The target was Tetratricopeptide repeat protein 12 from Aphididae.

Target sequence: MSNLHMGDDGEFEESMRKVNLIGGIIKDLSSQNEAKSRIGMLRAEELLGDGEKSWDESSLKTVQNGTTINRKAFEDLGKPKDEIPSDAAGFMAHVERDAKQRSEAKKKEIKRSDYLKTMGNFEYRKGNYEKALIYFNQAIDVRKDSCVLFTNRALTKINLGLMDEVVSDCDRALHLNDRSLNAVLYKAEALWELGDTRAAEDLLETALKTHSDQTKRIQDYRNKLSCSR

Starting nanobody, numbered sequentially along the chain: QVKLEESGGGLVQAGGSLRLSCAASGRTFSIADMGWFRQTPGKERELVAAILSIDDTTHYADSVKGRFTISRDNAKSTVYLQMNSLKPEDTAVYYCAAGLEDDLRWYWGPGTQVTVSS

A model of the two together, with the target as the first chain:
């Protein structure tokens, strides 16, 4: 079925997104990990049952245009003036339009990511950890600079038993906000469950020093880990 | 930090109505999601209704759909559950719950008893 008019570059990019999506689903379905296999089944069901407009096309199509414009502005001499205004007023108008377009694109990213985060939070709170993980993955694909998305994904992975993936999410969260107590606690839990109880204790001892206003929460968490053995 | 207080519970005959209220206080007035849960003795809490912070999208358990309505008044930091056509099976302790965006724990109110007599 032809769904778009000829000559639309968006058709090619959409097709490539679908190929990458399907590849990810197949990888999850083939996983020996039961949680990942269930996630793959849920992703496959979503693709087959919905199949339509759950994402903002405009925020994902354009990737690599700003660099070329900026390089022309700095390399300037001898270049065709058609692309770069030759007077100060024209140049400032170009700069202002470019800044406005980038600002609007960023707002769309944040809005889409916030929607996906809200849906992920809701599924997590219902105990639907596989669906929650799918939403958090989608949110992070849209926006990679949110500490909260990584800590929420890490906690979801703990509840799915995917401990080997938790540490990297927590490290990414700590890179974005080195004061994130949630990231420290979730990393400590993952390390504890992976058998590195010494590294987990070292993290908790450090957290007691750096988060002195949270001593009770940290100690309760330590007690939880110790009792789970 | 988040404090929730339910009101409006009580005894009502089957077919009757009740309206539950949940006042939220504390510094997290930007609470992302609100929900009503219920629990009968010996069972786990079950979600009855939720209203999400983004777009105020609502969700209902199948057992209450069409009979119960969740709503929120952000100016009063209050969430409501209008319960119509009540059945004896609706008898439970009803809890208000708040879900923050960066802390996936539920914050619970103390609960209010709803008893539906046949």
């Amino acid at each position: 079925m032809s769904n778009l008019h000829m000559g639309d570059d968006g058709e090619f990019e959409e097709s490539m997104r679908k190929v990458n999506l399907i590849g990810g689903i197949i990888k999850d379905l083939s996983s020996q990990n039961e949680a990942k296999s269930r996630i793959g089944m849920l992703r496959a069901e979503e693709l087959l049952g919905d199949g339509e407009k759950s994402w903002d096309e405009s925020s994902l199509k354009t990737v690599q245009n700003g660099t070329t414009i900026n390089r022309k502005a700095f390399e300037d001499l001898g270049k065709p003036k058609d692309e770069i205004p030759s007077d100060a007023a024209g140049f400032m108008a170009h700069v202002e339009r470019d800044a406005k377009q980038r600002s609007e694109a960023k707002k769309k990213e944040i809005k889409r990511s916030d929607y996906l985060k809200t849906m992920g939070n809701f599924e997590y709170r219902k105990g639907n950890y596989e669906k929650a993980l799918i939403y958090f993955n989608q949110a992070i694909d849209v926006r990679k600079d949110s500490c909260v998305l990584f800590t929420n994904r890490a906690l979801t992975k703990i509840n799915l038993g995917l401990m080997d993936e938790v540490v990297s999410d927590c490290d990414r969260a700590l890179h974005l906000n080195d004061r994130s107590l949630n990231a420290v606690l979730y990393k400590a839990e993952a390390l504890w469950e992976l058998g590195d109880t010494r590294a987990a204790e070292d993290l908790l001892e450090t957290a007691l020093k750096t988060h002195s206003d949270q001593t009770k929460r940290i100690q309760d968490y330590r007690n939880k880990l110790s009792c789970s053995r | 930090q988040v404090k929730l207080e339910e009101s409006g519970g009580g005894l009502v005959q089957a077919g009757g109505s009740l309206r539950l209220s949940c006042a939220a206080s504390g510094r997290t007035f930007s609470i992302a999601d609100m929900g009503w849960f219920r629990q009968t003795p010996g069972k786990e809490r079950e979600l009855v209704a939720a209203i999400l912070s983004i777009d105020d999208t609502t969700h209902y358990a199948d057992s209450v759909k069409g009979r119960f309505t969740i709503s929120r008044d952000n100016a009063k930091s209050t969430v409501y559950l209008q319960m119509n056509s009540l059945k004896p099976e609706d008898t439970a302790v009803y809890y208000c719950a708040a879900g923050l965006e960066d802390d996936l724990r539920w914050y619970w109110g103390p609960g209010t008893q709803v008893t539906v007599s046949s």

Every structure and effect described here rests on a computed prediction of the interface, not on measurement.

## Round 1: Gly99Arg

Our model suggested that Gly99Arg greatly hindered recognition of the target. The binder's Gly99, in CDR3, had only grazed target Arg125. With arginine there, the nanobody took a different pose, leaving the new side chain near the like charge of target Arg102. A long cation was probably hard to accommodate beside Arg125. The starting design remained the baseline.

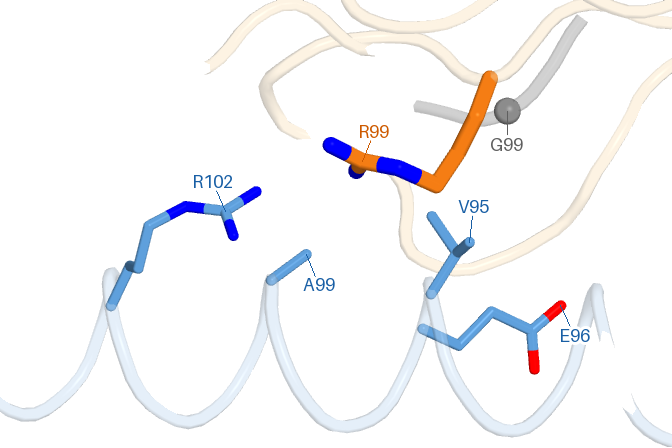
Gly99Arg, with the old binder laid onto the new pose, the old residue gray, the new one orange, and target Val95, Glu96, Ala99 and Arg102 blue. Here and below, any dashes link polar atoms that lie close in one sampled model; the text goes by what most predictions agree on, which may be fewer bonds.

## Round 2: Ser53Thr

Binding was modelled for Ser53Thr, which neither helped nor hurt appreciably. Serine and threonine at this CDR2 position both just brushed target Thr118, so the added methyl group apparently found little to do. The change was not kept.

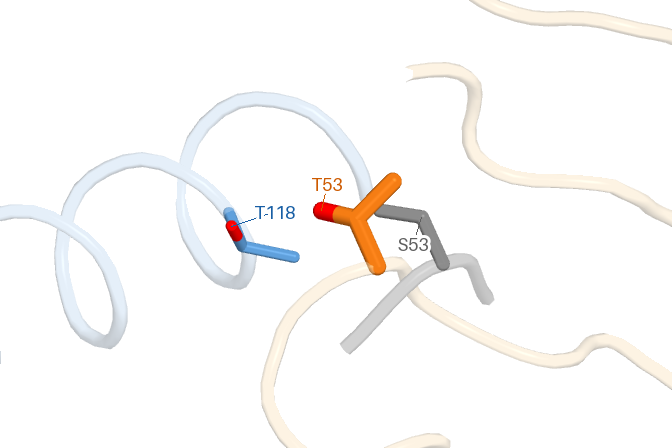
Ser53Thr beside target Thr118.

## Round 3: Ile31Tyr/Leu52Tyr/Asp103Glu

Ile31Tyr/Leu52Tyr/Asp103Glu strengthened predicted binding and became the baseline. In CDR2, Leu52 had rested against target Thr118 and Phe122. Tyr52 lay against Phe122, Arg125 and Lys126 and hydrogen-bonded to the Arg125 backbone. Tyrosine suits such a patch, since its ring can meet both another aromatic ring and the aliphatic stems of basic residues.

In CDR3, Glu103 kept the aspartate's backbone hydrogen bond to target Arg125 and added a bond to Asn182, plausibly through its longer reach. Position 31, in CDR1, made no consistent contact before or after. As the pose shifted, binder Asp33 settled against target Arg125 and binder Arg105 against target Arg217, while the binder's Leu47, Ala50 and His59 left target Phe122. The gain could not be assigned to any one change.

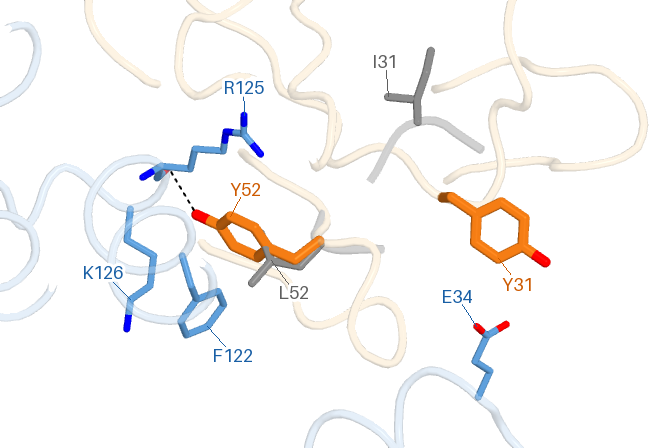
Leu52Tyr and Ile31Tyr with target Glu34, Phe122, Arg125 and Lys126, the old binder laid onto the new pose.

## Round 4: Ile54Gly

Relative to the baseline, Ile54Gly greatly weakened the predicted association and was dropped. In CDR2, Ile54 had lightly touched target Ala35, Ile39 and Phe122, whereas glycine held no lasting contact. The pose shifted, and binder Tyr52 lost its hydrogen bond to the target's Arg125 backbone. The isoleucine may have mattered more for shaping the loop than its light contacts implied.

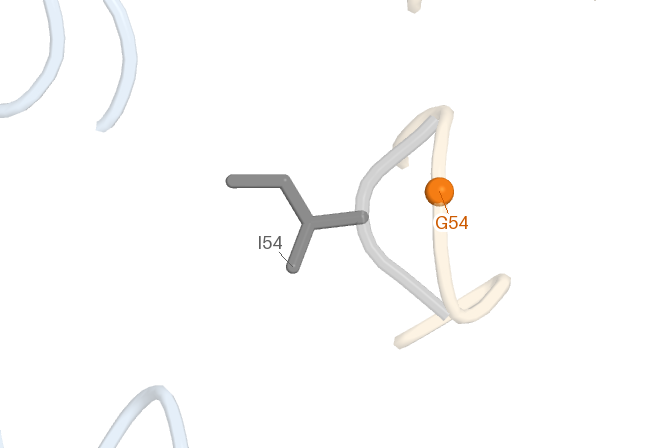
Ile54Gly, with the old binder laid onto the new pose and no target residue near enough to draw.

## Round 5: Leu100Ser

With Leu100Ser, interaction with the target was predicted to be strongly disfavoured. This CDR3 residue hydrogen-bonded to target Arg125 through its backbone, and serine preserved that bond. Binder Glu101 and Asp102 even gained backbone hydrogen bonds to target Asn121 and Asn152, respectively. The contacts therefore did not explain the loss, although leucine might have helped support the loop. Leu100 stayed.

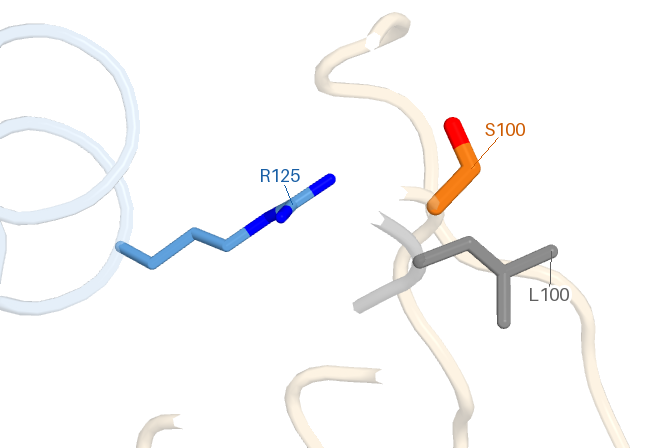
Leu100Ser beside target Arg125.

## Round 6: Ile54Gln

The modelled complex with the Ile54Gln variant was much less tight than the baseline. Glutamine skimmed target Met119 and Phe122, in place of isoleucine's glancing contacts with Ala35, Ile39 and Phe122. These neighbours are nonpolar and offer an amide little. Together with the glycine result, this suggested a need for hydrophobic bulk at position 54, and isoleucine was retained.

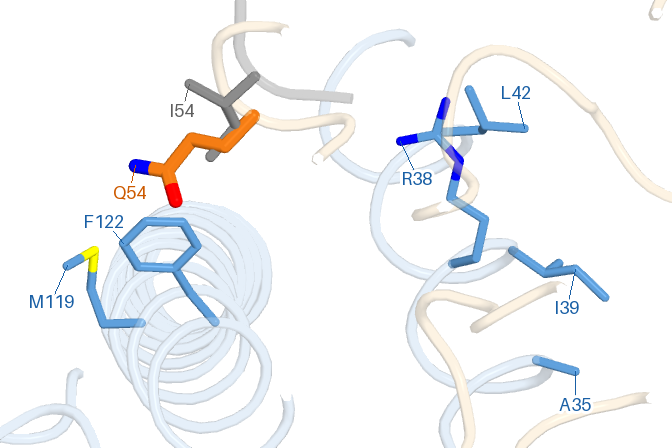
Ile54Gln among target Ala35, Arg38, Ile39, Leu42, Met119 and Phe122.

## Round 7: Gly99Leu

The model indicated that Gly99Leu severely hindered recognition. Glycine had sat just within reach of target Arg125, but the leucine variant could not be placed reliably, so its contacts were unknown. Because a neutral side chain had now failed as well as a charged one, limited room or a backbone shape that favours glycine seemed likelier than charge alone. The baseline stood.

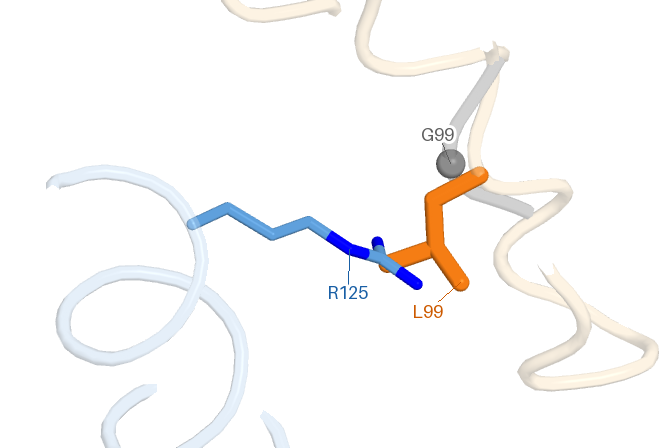
Gly99Leu near target Arg125, with the variant laid onto the earlier design's pose.

## Round 8: Tyr52Phe/Gly99His/Arg105Phe

Binding was computed for Tyr52Phe/Gly99His/Arg105Phe, which hurt it badly. No dependable pose emerged. The changes removed the hydroxyl from Tyr52, which had hydrogen-bonded to the target's Arg125 backbone, put a ring at position 99, and replaced the CDR3 arginine that lay against target Arg217. Earlier rounds made His99 a reasonable suspect, but its effect was not isolated. None of the changes was kept.

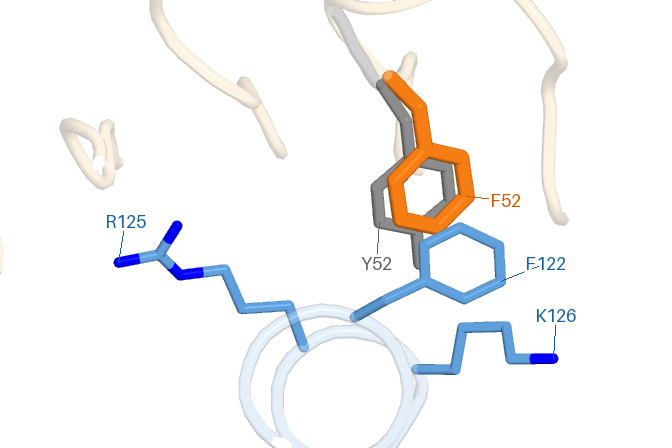
Tyr52Phe with target Phe122, Arg125 and Lys126, the variant laid onto the earlier design's pose.

## Round 9: Asp33Glu

Asp33Glu sharply weakened predicted binding and was discarded. In CDR1, Asp33 had leaned against target Arg125 and formed a salt bridge with it. Glutamate kept the charge, yet the variant had no well-defined position on the target. The salt bridge presumably depended on a spacing that one extra methylene upset.

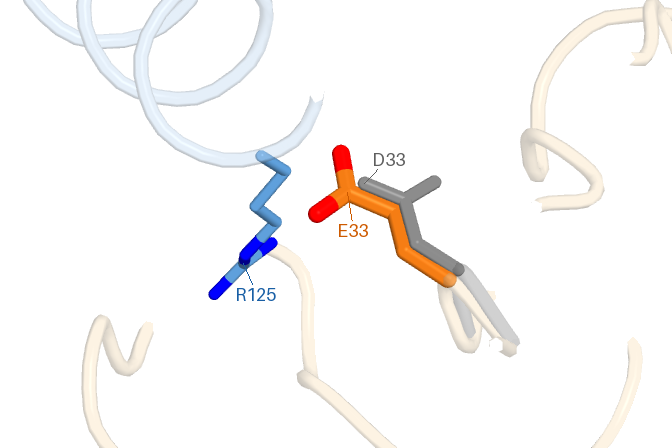
Asp33Glu near target Arg125, with the variant laid onto the earlier design's pose.

## Round 10: Leu104Ile

Compared with the baseline, Leu104Ile weakened the modelled association. In CDR3, Leu104 had nestled among target Asn121, Tyr124, Phe136, Asn152 and Leu155, with its backbone hydrogen-bonded to Arg125. Isoleucine kept all of these partners, and both it and binder Asp102 gained backbone hydrogen bonds to target Asn152. The contacts gave no clear reason for the decline, though branching next to the backbone may have fitted the pocket less comfortably. The change was not adopted.

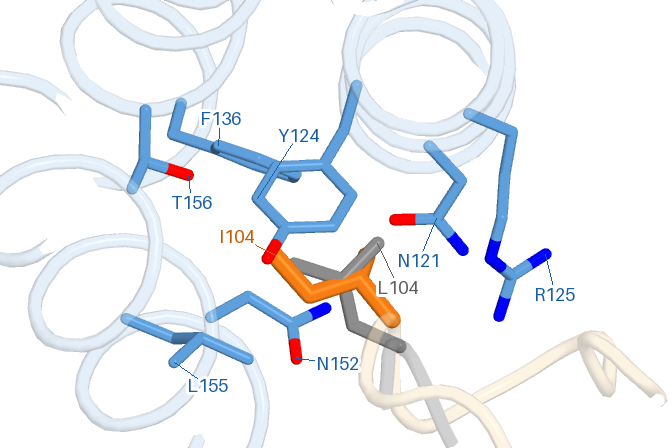
Leu104Ile among target Asn121, Tyr124, Arg125, Phe136, Asn152, Leu155 and Thr156.

## Round 11: Leu100Ile

In the Leu100Ile variant, the computed interaction was heavily disfavoured. Leu100 had offered a backbone hydrogen bond to target Arg125, but with isoleucine the pose was too uncertain to tell whether it survived. Hydrophobicity alone was evidently not enough here, and a branch at the beta carbon may have disturbed the CDR3 backbone. Leucine again stayed.

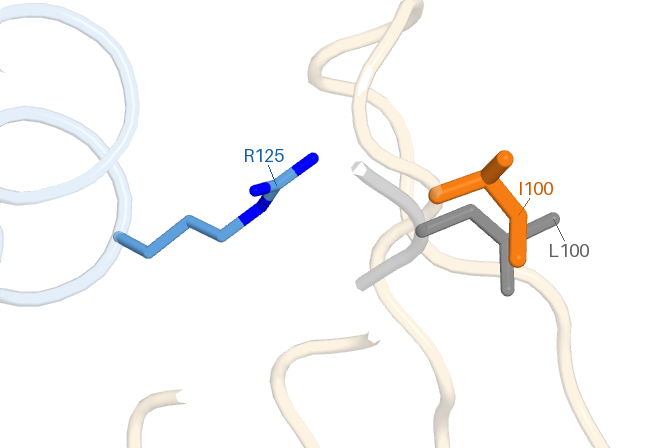
Leu100Ile beside target Arg125.

## Round 12: Ser53Glu/Asp55Glu/Leu100Lys

The Ser53Glu/Asp55Glu/Leu100Lys variant was predicted to bind less tightly than the baseline and was set aside. In CDR2, position 53 had no stable contact either way, and Glu55 lost the contact that aspartate had made with target Lys36. Lys100 kept the backbone hydrogen bond to target Arg125, and a shift in pose brought binder Thr57 against target Phe122. The loss was milder than with serine or isoleucine at position 100. A long, unbranched chain may have stood in better for leucine, but the accompanying changes left that uncertain.

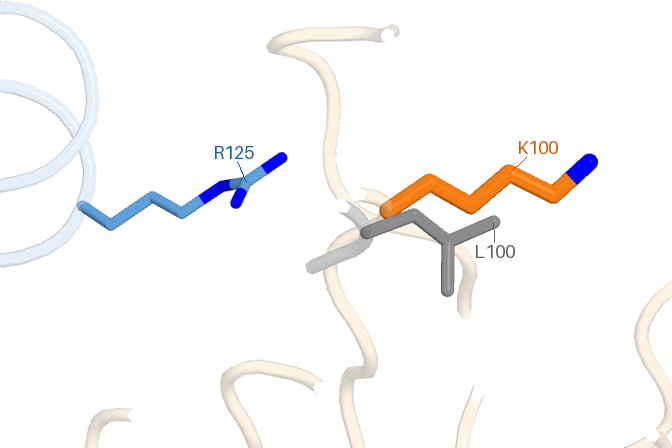
Leu100Lys beside target Arg125.

## Round 13: Leu104Tyr

Our model suggested that Leu104Tyr greatly impaired recognition. Leucine had occupied the pocket lined by target Tyr124, Phe136 and Leu155, whereas the tyrosine variant found no convincing placement. A rigid ring tipped with a hydroxyl was probably too large for that space. The baseline was unchanged.

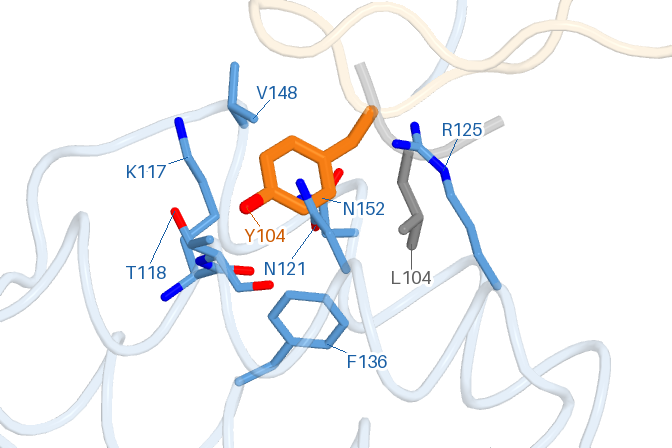
Leu104Tyr with target Lys117, Thr118, Asn121, Arg125, Phe136, Val148 and Asn152, the variant laid onto the earlier design's pose.

## Round 14: Tyr31Ile/Ile54Gly/Arg105Asp

Binding was modelled for Tyr31Ile/Ile54Gly/Arg105Asp, which hurt it severely. Binder Tyr31 had made no regular contact, Ile54 had made only light ones, and Arg105 had lain against target Arg217. Aspartate could in principle have paired with that arginine, but there was no trustworthy pose to show it. Ile54Gly had already been very costly alone, so little could be learned about the other two changes. All three were dropped.

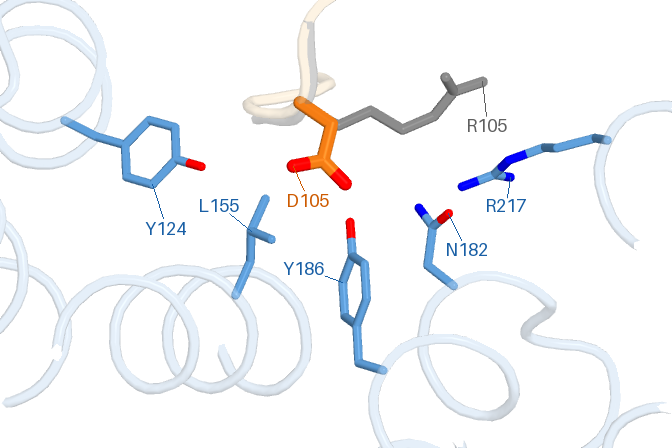
Arg105Asp with target Tyr124, Leu155, Asn182, Tyr186 and Arg217, the variant laid onto the earlier design's pose.

## Round 15: Leu104Pro

Leu104Pro strengthened predicted binding and was carried forward as the new baseline. Proline no longer reached target Leu155, but it stayed against Asn121, Tyr124, Phe136 and Asn152 and kept the backbone hydrogen bond to Arg125. The pose shifted, and binder Glu101 and Asp102 gained backbone hydrogen bonds to target Asn121 and Asn152, respectively. Binder Tyr52 lost its bond to the target's Arg125 backbone, and binder Arg105 stopped pressing against target Arg217.

The same new hydrogen bonds had appeared with Leu100Ser, so they were unlikely to be the whole explanation. Proline may have held CDR3 in a suitable turn while its compact ring fitted the pocket better than leucine, isoleucine or tyrosine.

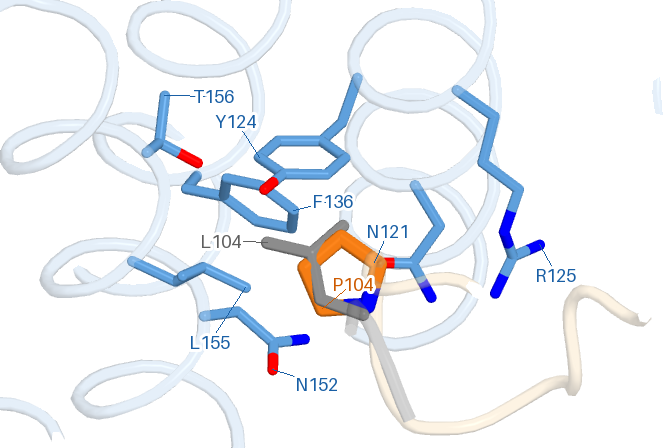
Leu104Pro among target Asn121, Tyr124, Arg125, Phe136, Asn152, Leu155 and Thr156.

## Round 16: Arg105Thr

Relative to the baseline, Arg105Thr greatly weakened the predicted association and was not kept. Binder Arg105 had sat close to target Arg217, an apparently repulsive pairing. Threonine removed that charge but only brushed target Arg125, Leu155 and Tyr186. Binder Asp102 gained a backbone hydrogen bond to target Asn121, while Pro104 lost its contact with target Phe136. The arginine may have helped seat the neighbouring proline, outweighing any repulsion.

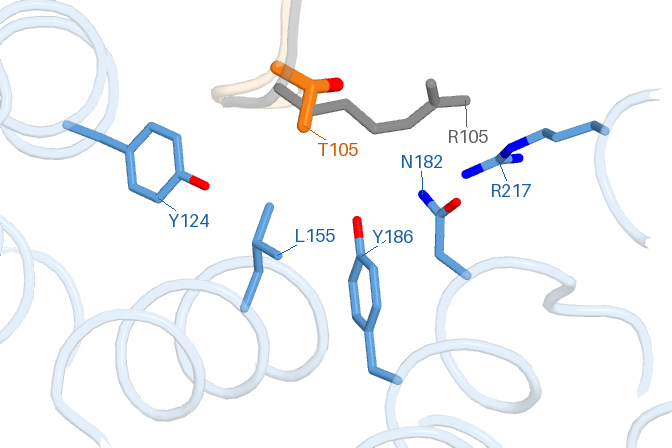
Arg105Thr with target Tyr124, Leu155, Asn182, Tyr186 and Arg217.

## The resulting design

The best design overall was the one from round 15, carrying Ile31Tyr/Leu52Tyr/Asp103Glu/Leu104Pro. It was predicted to bind far better than the start, with moderate confidence in the modelled interface.

Final sequence: QVKLEESGGGLVQAGGSLRLSCAASGRTFSYADMGWFRQTPGKERELVAAIYSIDDTTHYADSVKGRFTISRDNAKSTVYLQMNSLKPEDTAVYYCAAGLEDEPRWYWGPGTQVTVSS

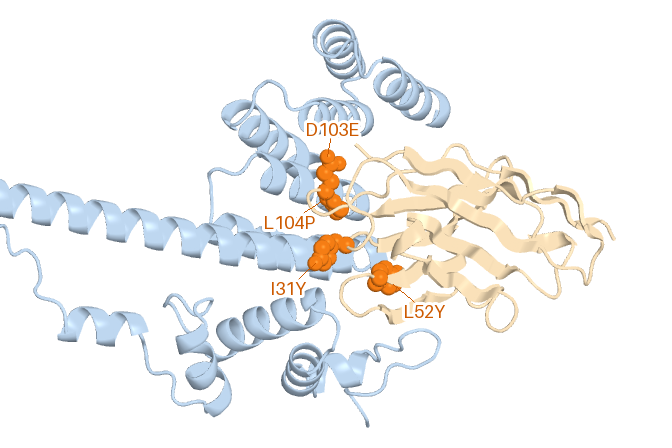
The whole final complex, with the target pale blue, the binder pale orange and the side chains that differ from the start as orange spheres.

## What the target wants from a binder

The predictions favoured a binder organised around Arg125 on the target's helical surface. That arginine took a salt bridge from binder Asp33, packing from Trp106, and hydrogen bonds from the backbones of Leu100, Glu103 and Pro104. The acidic stretch of CDR3 extended the interface: Glu101 bonded through its backbone to target Asn121, Asp102 paired with target Lys117 and bonded to Asn152, and Glu103 reached target Asn182.

For the pocket by target Tyr124 and Phe136, the preferred residue was a compact, rigid proline at binder position 104. Target Phe122 was covered by a hydrophobic isoleucine at 54 and an aromatic tyrosine at 52, although Tyr52, like Glu103 and Tyr31, was supported only as part of a combination.

The predictions argued against bulk in place of binder Gly99, a longer acid at 33, glycine or glutamine at 54, serine or isoleucine at 100, and isoleucine or tyrosine at 104. They also favoured arginine over threonine at 105, despite the like charge nearby. Against this target, neither a light contact nor a conservative substitution made a change safe.